Nanobody variants against a YjbQ family protein

Target, a YjbQ family protein: MLRSIKVRTSKEFEIVDITDEVEKIVRESNVKSGLVVVFTRHTTTALTINENESGLKRDLEELLGKLVPKGMGYMHDRIDNNAHSHLRGILIGPSLTIPVEDGRLLLGTWQSILFIELDGPRTREVYVKVCEC

Starting nanobody binder (both chains are numbered sequentially): QVQLVESGGGLVQAGGSLRLSCAASGFTSDIRMMAWFRRAPGKEREFVAAIRVFRGRTFYTDSVKGRFTISRDHAKNTVSLQMNSLRPEDTAVYYCAAYVLDPVTNSIVDYWGQGTRVTVSA

Predicted structure:
Amino acid sequence: MLRSIKVRTSKEFEIVDITDEVEKIVRESNVKSGLVVVFTRHTTTALTINENESGLKRDLEELLGKLVPKGMGYMHDRIDNNAHSHLRGILIGPSLTIPVEDGRLLLGTWQSILFIELDGPRTREVYVKVCEC
Amino acid sequence: QVQLVESGGGLVQAGGSLRLSCAASGFTSDIRMMAWFRRAPGKEREFVAAIRVFRGRTFYTDSVKGRFTISRDHAKNTVSLQMNSLRPEDTAVYYCAAYVLDPVTNSIVDYWGQGTRVTVSA
């Protein structure tokens, strides 16, 4: 089963918790045992799983700003002036694979599915594929 | 006004059982997860058990697995902790927590009850 989630972002950098939307898609699939793939096709976005805590989200933004500052003479900036957003996306990754057991996502207690906007604001689309196995 | 109220605490002999209950009221957004934490005298608050509201997945700290069961009554908007085979080291104040996704900030916000005391005598 393949579905998509529409995500409207309001800031240049924004972390959006899409856990509930993914869980609804898994419920609607009726898959009891299998895998979920969460995937972004936008090259200035990323996906991760961690705690949806406001301090941690601020720390992540600060860390990315230190590791990949805007305007460091990147070669890609000759095209779109957003190389930092692409590089940050490369460091985090575009895809998640999550087991499904007993009709539920196999998430830990503090895990949320986090969609990361790196070059907003924009309307984004996140794909969710549910496979029985 | 958001409110979490724990009940069911008390004094029990080792090997005994207690059932804690937590009633949630005043929430305008859907609760994502409810949890129990405990604080023993002189110690930091520690995680005990949680239940994710969507599809009821449960989590337990290792020291309570097989002895404690968390459950939720959706109709009454309550969460319970059935505590069996109690030990003196389970003596603590037990706190109910609720975790809610705030649609304005897009962050999880935690709410806490006042706690209920559980004393397990040898």
């Amino acid at each position: 089963m393949l579905r998509s989630i529409k995500v409207r972002t309001s800031k240049e950098f924004e972390i959006v918790d899409i856990t509930d939307e993914v869980e609804k898609i898994v419920r609607e699939s009726n898959v009891k045992s299998g895998l979920v793939v969460v995937f972004t096709r936008h090259t200035t976005t990323a996906l991760t799983i961690n705690e949806n805590e406001s301090g941690l989200k601020r720390d992540l933004e600060e860390l990315l700003g230190k590791l990949v500052p805007k305007g460091m003479g990147y070669m890609h900036d000759r095209i779109d002036n957003n190389a930092h957003s692409h590089l940050r996306g490369i460091l985090i990754g575009p895809s998640l694979t999550i087991p499904v057991e007993d009709g539920r996502l196999l998430l830990g207690t503090w895990q949320s599915i986090l969609f990361i906007e790196l070059d907003g604001p924009r309307t984004r689309e996140v794909y969710v594929k549910v496979c029985e196995c | 006004q958001v409110q979490l109220v724990e009940s069911g605490g008390g004094l029990v002999q080792a090997g005994g059982s207690l059932r804690l209950s937590c009633a949630a009221s005043g929430f305008t957004s859907d609760i994502r997860m409810m949890a129990w934490f405990r604080r023993a005298p002189g110690k930091e608050r520690e995680f005990v058990a949680a239940i994710r509201v969507f599809r009821g997945r449960t989590f337990y700290t290792d020291s309570v697995k097989g002895r404690f069961t968390i459950s939720r009554d959706h109709a009454k908007n309550t969460v319970s902790l059935q505590m069996n085979s109690l030990r003196p080291e389970d003596t603590a104040v037990y706190y109910c927590a609720a975790y809610v996704l705030d649609p304005v900030t897009n962050s999880i916000v935690d709410y806490w009850g006042q706690g209920t005391r559980v004393t397990v005598s040898a």

All structures and outcomes here are computed predictions, untested by experiment.

1. Is the binder with R52S in CDR2 going to bind the target worse than its parent, the starting design? Prediction: Yes, far worse. The parent's arginine hydrogen-bonds to the target backbone at T109 and Q111. Serine is probably too short to reach this loop, and the candidate cannot be placed reliably on the target.

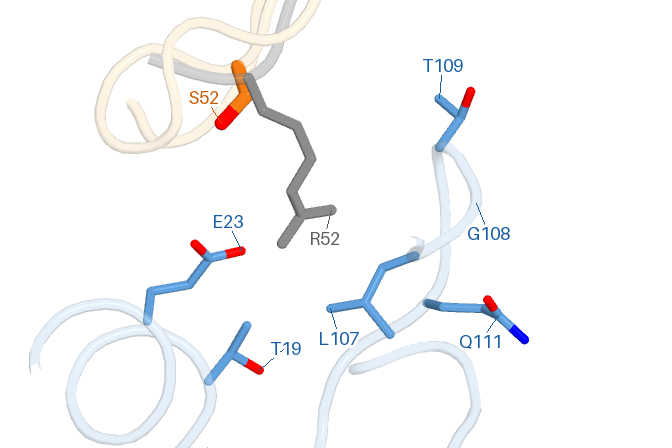
Binder change R52S near target T109 and Q111, with the old side chain gray, the new one orange and target residues blue. Throughout, dashed lines are the polar contacts of just the one model drawn; the discussion ignores those that don't recur across predictions.

2. Which tag fits R57L in CDR2: better, worse or tie? Prediction: Better. The arginine lies against target L106 and hydrogen-bonds to the backbone of target L107. Leucine rests against target R104 instead, while binder R52 gains contact with target L107. A compact nonpolar side chain may fit this loop more comfortably. This candidate becomes the parent.

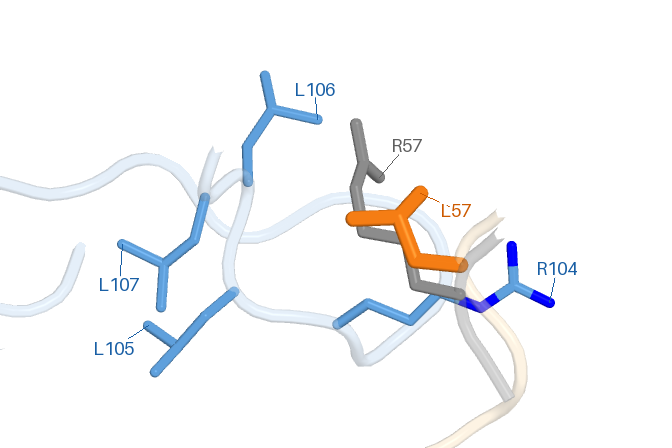
Binder change R57L beside target R104, L106 and L107.

3. What is the effect of F54D in CDR2 on binding? Prediction: Strongly negative. The phenylalanine leans on E23 and R27 in a target helix, whereas the candidate has no dependable placement. Aspartate gives up the ring's broad surface and may be repelled by target E23.

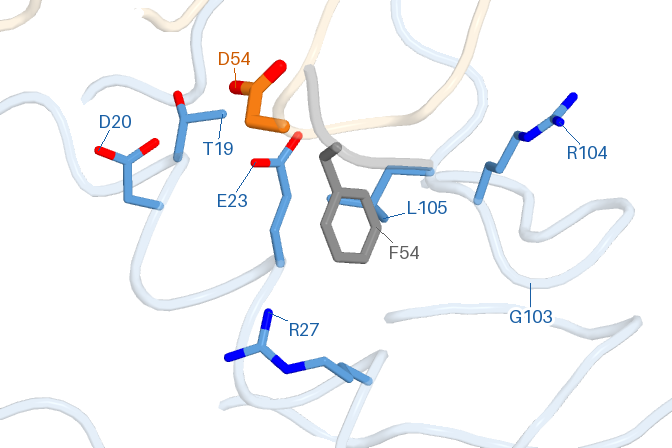
Binder change F54D, laid onto the parent's pose, near target E23 and R27.

4. Would S107Y in CDR3 hurt the binder's grip? Prediction: Yes, it would weaken binding greatly. The serine hydrogen-bonds to target K57. With tyrosine, the arrangement of the complex is uncertain, perhaps because the ring is too bulky for this spot.

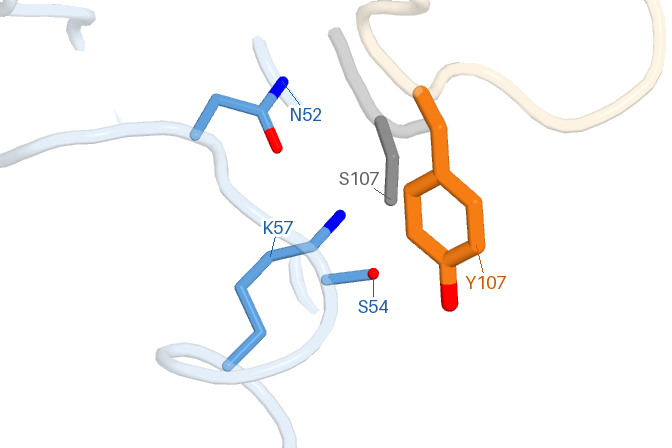
Binder change S107Y, overlaid on the parent's pose, near target N52, S54 and K57.

5. Does I108T in CDR3 strengthen the binder's hold? Prediction: No, binding gets much weaker. The isoleucine sits against target N52, and their backbones share a hydrogen bond. No trustworthy complex emerges with threonine. The larger, nonpolar side chain may be what keeps those backbones aligned.

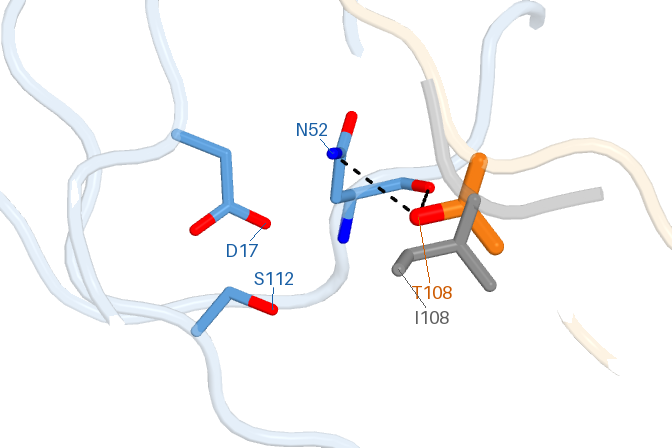
Binder change I108T with target D17, N52 and S112.

6. Is the candidate with R32Q in CDR1 going to bind worse? Prediction: Yes, far worse. The arginine forms salt bridges with target D17 and D20, touches target T19 and hydrogen-bonds to target S112. Neutral glutamine cannot form salt bridges, which likely explains why the candidate finds no convincing position.

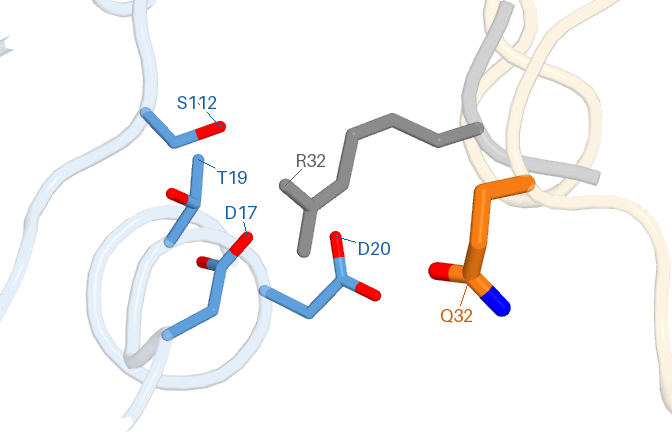
Binder change R32Q facing target D17, T19, D20 and S112.

7. Is F59S in CDR2 best tagged better, worse or tie? Prediction: Worse. The ring covers target G108 and T109. Serine hydrogen-bonds to target T109 instead, and binder R52 loses contact with target L107. The new bond apparently does not repay the lost surface.

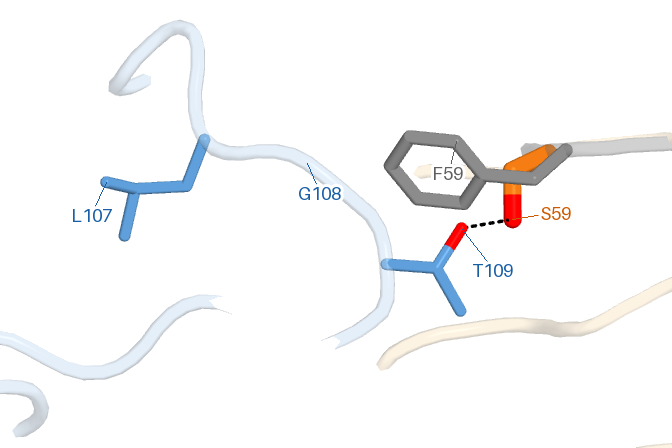
Binder change F59S beside target L107, G108 and T109.

8. What effect does N106L in CDR3 have on binding? Prediction: Strongly negative. In the parent, this residue's backbone hydrogen-bonds to target N52 and K57, while the candidate's placement is unresolved. Leucine has the same backbone groups, so these contacts alone do not explain the drop.

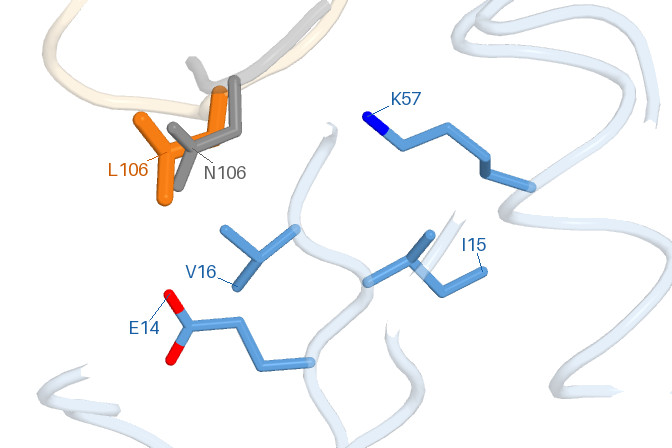
Binder change N106L near target I15, V16 and K57.

9. Would R32K in CDR1 hurt the binder's grip? Prediction: Yes, severely. Lysine keeps the positive charge, yet yields no reliable complex. Charge alone thus seems insufficient: arginine's flat, branched tip can engage target D17, D20 and S112 together, as lysine's amine probably cannot.

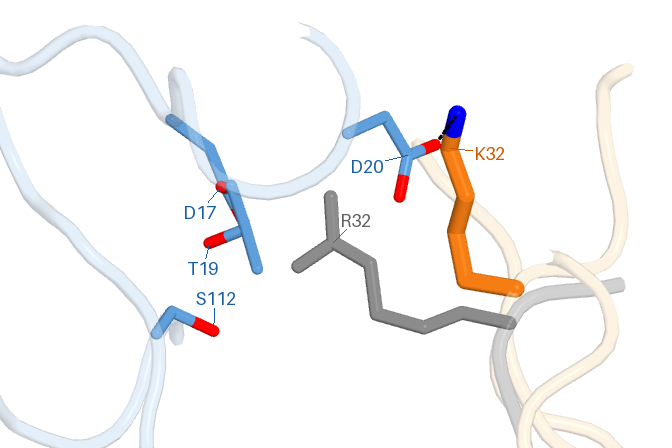
Binder change R32K with target D17, D20 and S112.

10. Does R52W in CDR2 strengthen the binder's hold? Prediction: No, binding gets far weaker. In this parent, the arginine forms a salt bridge with target E23, touches target L107 and hydrogen-bonds to the target backbone at G108, T109 and Q111. Tryptophan leaves the binding mode in doubt, suggesting that bulk cannot replace this polar network.

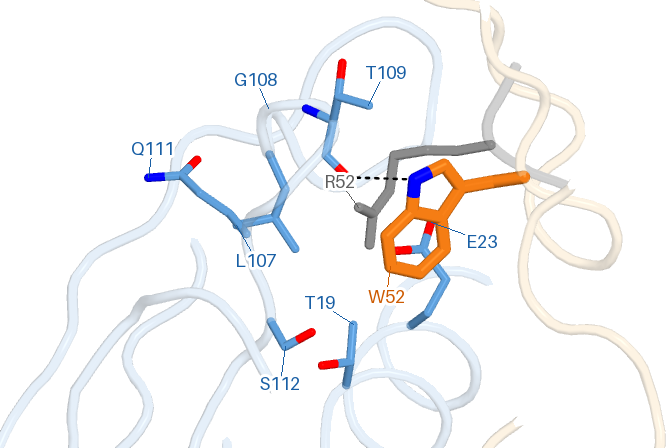
Binder change R52W among target E23, L107, G108, T109 and Q111.

11. Is the candidate with M33I in CDR1 going to bind worse? Prediction: No, better. Methionine contacts target T109 and W110. Isoleucine keeps only the tryptophan contact, and binder F47 also parts from target T109. The contacts do not explain the gain, though a stiffer, branched side chain may sit more steadily against the ring. This candidate, which retains R57L, becomes the parent.

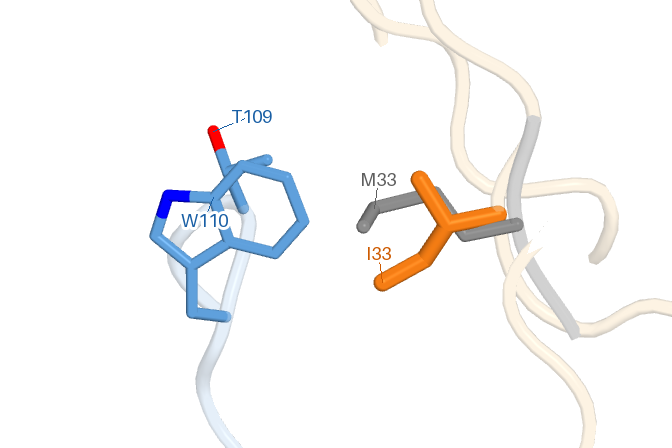
Binder change M33I beside target T109 and W110.

12. Better, worse or tie: which describes F59L in CDR2? Prediction: Worse, by a wide margin. Leucine still meets target T109 but loses phenylalanine's contact with target G108. Binder R32, F37 and R52 also lose touch with target T19, W110 and L107, respectively. A flat ring over the glycine may help seat the whole binder.

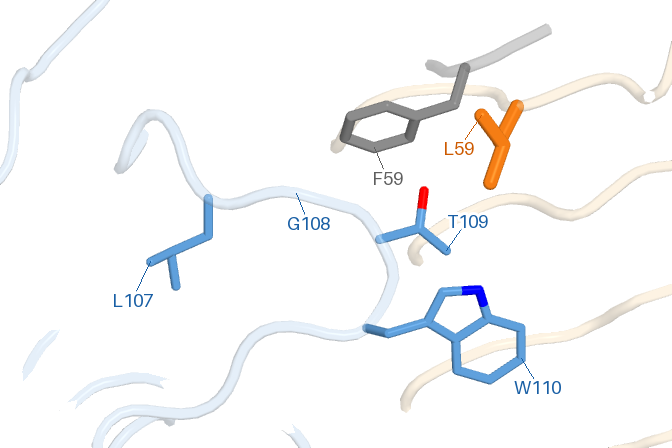
Binder change F59L near target G108, T109 and W110.

13. What is the effect of R55S in CDR2 on binding? Prediction: Positive. The arginine touches target R27, G103 and R104 and hydrogen-bonds to that glycine's backbone, but lies near the like charge of target K32. Serine keeps both the contact with target R104 and the hydrogen bond to it from the binder backbone. Binder F54 gains contact with target K24 and bonds through its own backbone to target R27, while binder L57 reaches target L106. Binder R52 loses its salt bridge to target E23. Removing positive charge from this basic patch plausibly outweighs the losses, and the candidate becomes the parent.

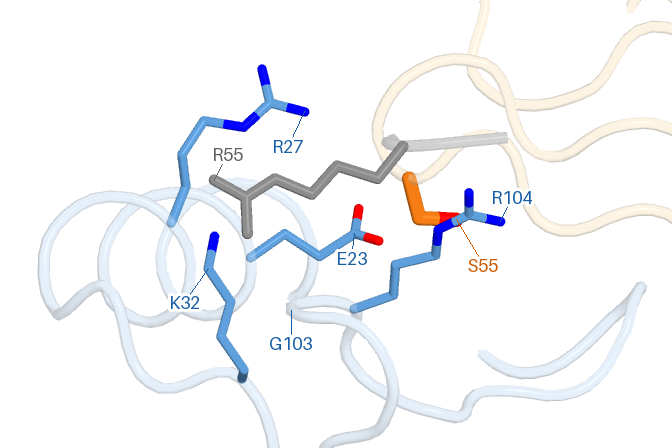
Binder change R55S near target R27, K32, G103 and R104.

14. Would N106I in CDR3 hurt the binder's grip? Prediction: Yes, it would weaken binding sharply. Here the asparagine side chain hydrogen-bonds to the backbone of target I15, and its own backbone bonds to target N52 and K57. Isoleucine keeps only the last bond, and binder L57 and L101 lose contact with target L106 and D17, respectively. Together with N106L, this suggests that nonpolar side chains suit the position poorly.

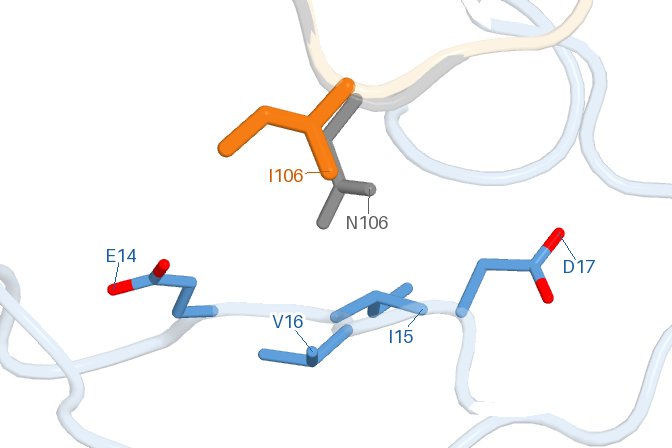
Binder change N106I alongside target I15, V16 and D17.

15. Does L101I in CDR3 strengthen the binder's hold? Prediction: No, binding stays roughly where it was. Leucine rests against target D17, while isoleucine only grazes target D17 and N52. Binder S107 gains contact with target S54, which may offset the looser fit. The parent is kept.

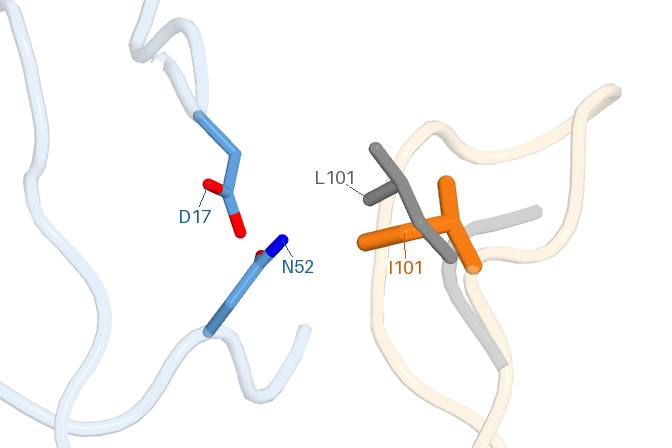
Binder change L101I near target D17 and N52.

16. Is the candidate with I33P in CDR1 going to bind worse? Prediction: Yes, worse. Proline keeps the contact with target W110 and, along with binder A50, reaches target T109. Binder R52 regains its salt bridge to target E23. However, binder D30 now lies near the like charge of target D20, and binder L101 loses target D17. Proline's constrained backbone may distort the loop at a cost the added contacts cannot cover.

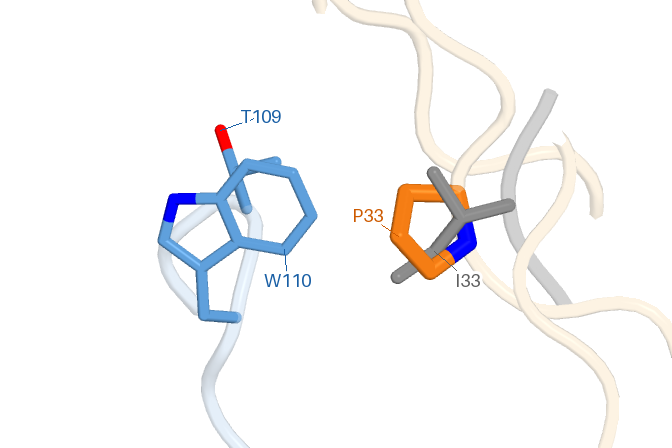
Binder change I33P beside target T109 and W110.

17. Which tag fits R52N in CDR2: better, worse or tie? Prediction: Far worse. The arginine contacts target L107 and hydrogen-bonds to the target backbone at G108, T109 and Q111, whereas the candidate has no well-defined position. Asparagine can donate hydrogen bonds but, like serine, probably lacks the reach.

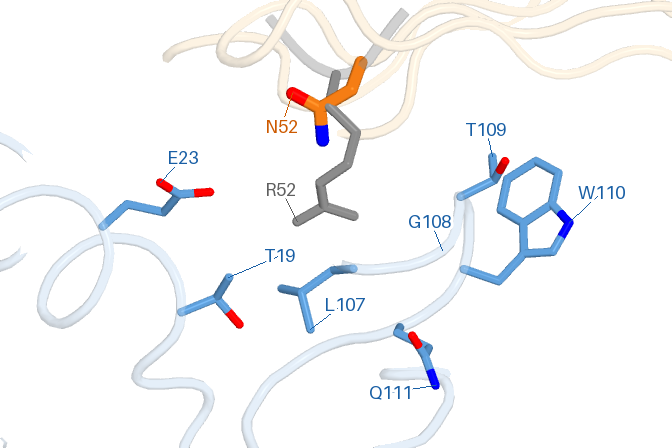
Binder change R52N near target L107, G108, T109 and Q111.

The best design overall carries M33I, R55S and R57L, and is predicted to bind far better than the start.

Its sequence: QVQLVESGGGLVQAGGSLRLSCAASGFTSDIRIMAWFRRAPGKEREFVAAIRVFSGLTFYTDSVKGRFTISRDHAKNTVSLQMNSLRPEDTAVYYCAAYVLDPVTNSIVDYWGQGTRVTVSA

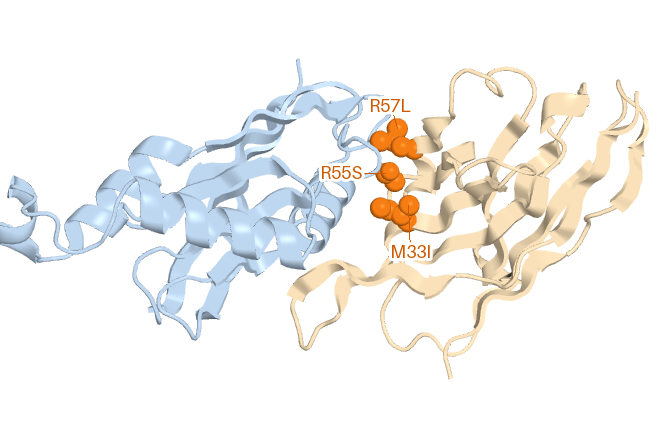
The whole final complex, with the target pale blue, the binder pale orange and side chains that differ from the start as orange spheres.

The predictions favor arginine at binder positions 32 and 52, the first facing target D17 and D20 and the second bonding to the target backbone at G108, T109 and Q111. They favor phenylalanine at binder 54, against the target helix, and at binder 59, over target G108 and T109. In CDR3, they favor polar N106, small S107 and nonpolar I108 around target N52 and K57, while binder 101 accepts leucine or isoleucine.

Target W110 is best met by isoleucine at binder 33, alongside binder F37, F47 and Y99, which are not varied here. Near target R104, the predictions prefer uncharged serine at binder 55 and leucine at binder 57 to arginine. They argue against replacing binder R32 or R52, even with lysine at 32, and against aspartate at binder 54, loss of the ring at 59, proline at 33, nonpolar residues at 106, tyrosine at 107 and threonine at 108.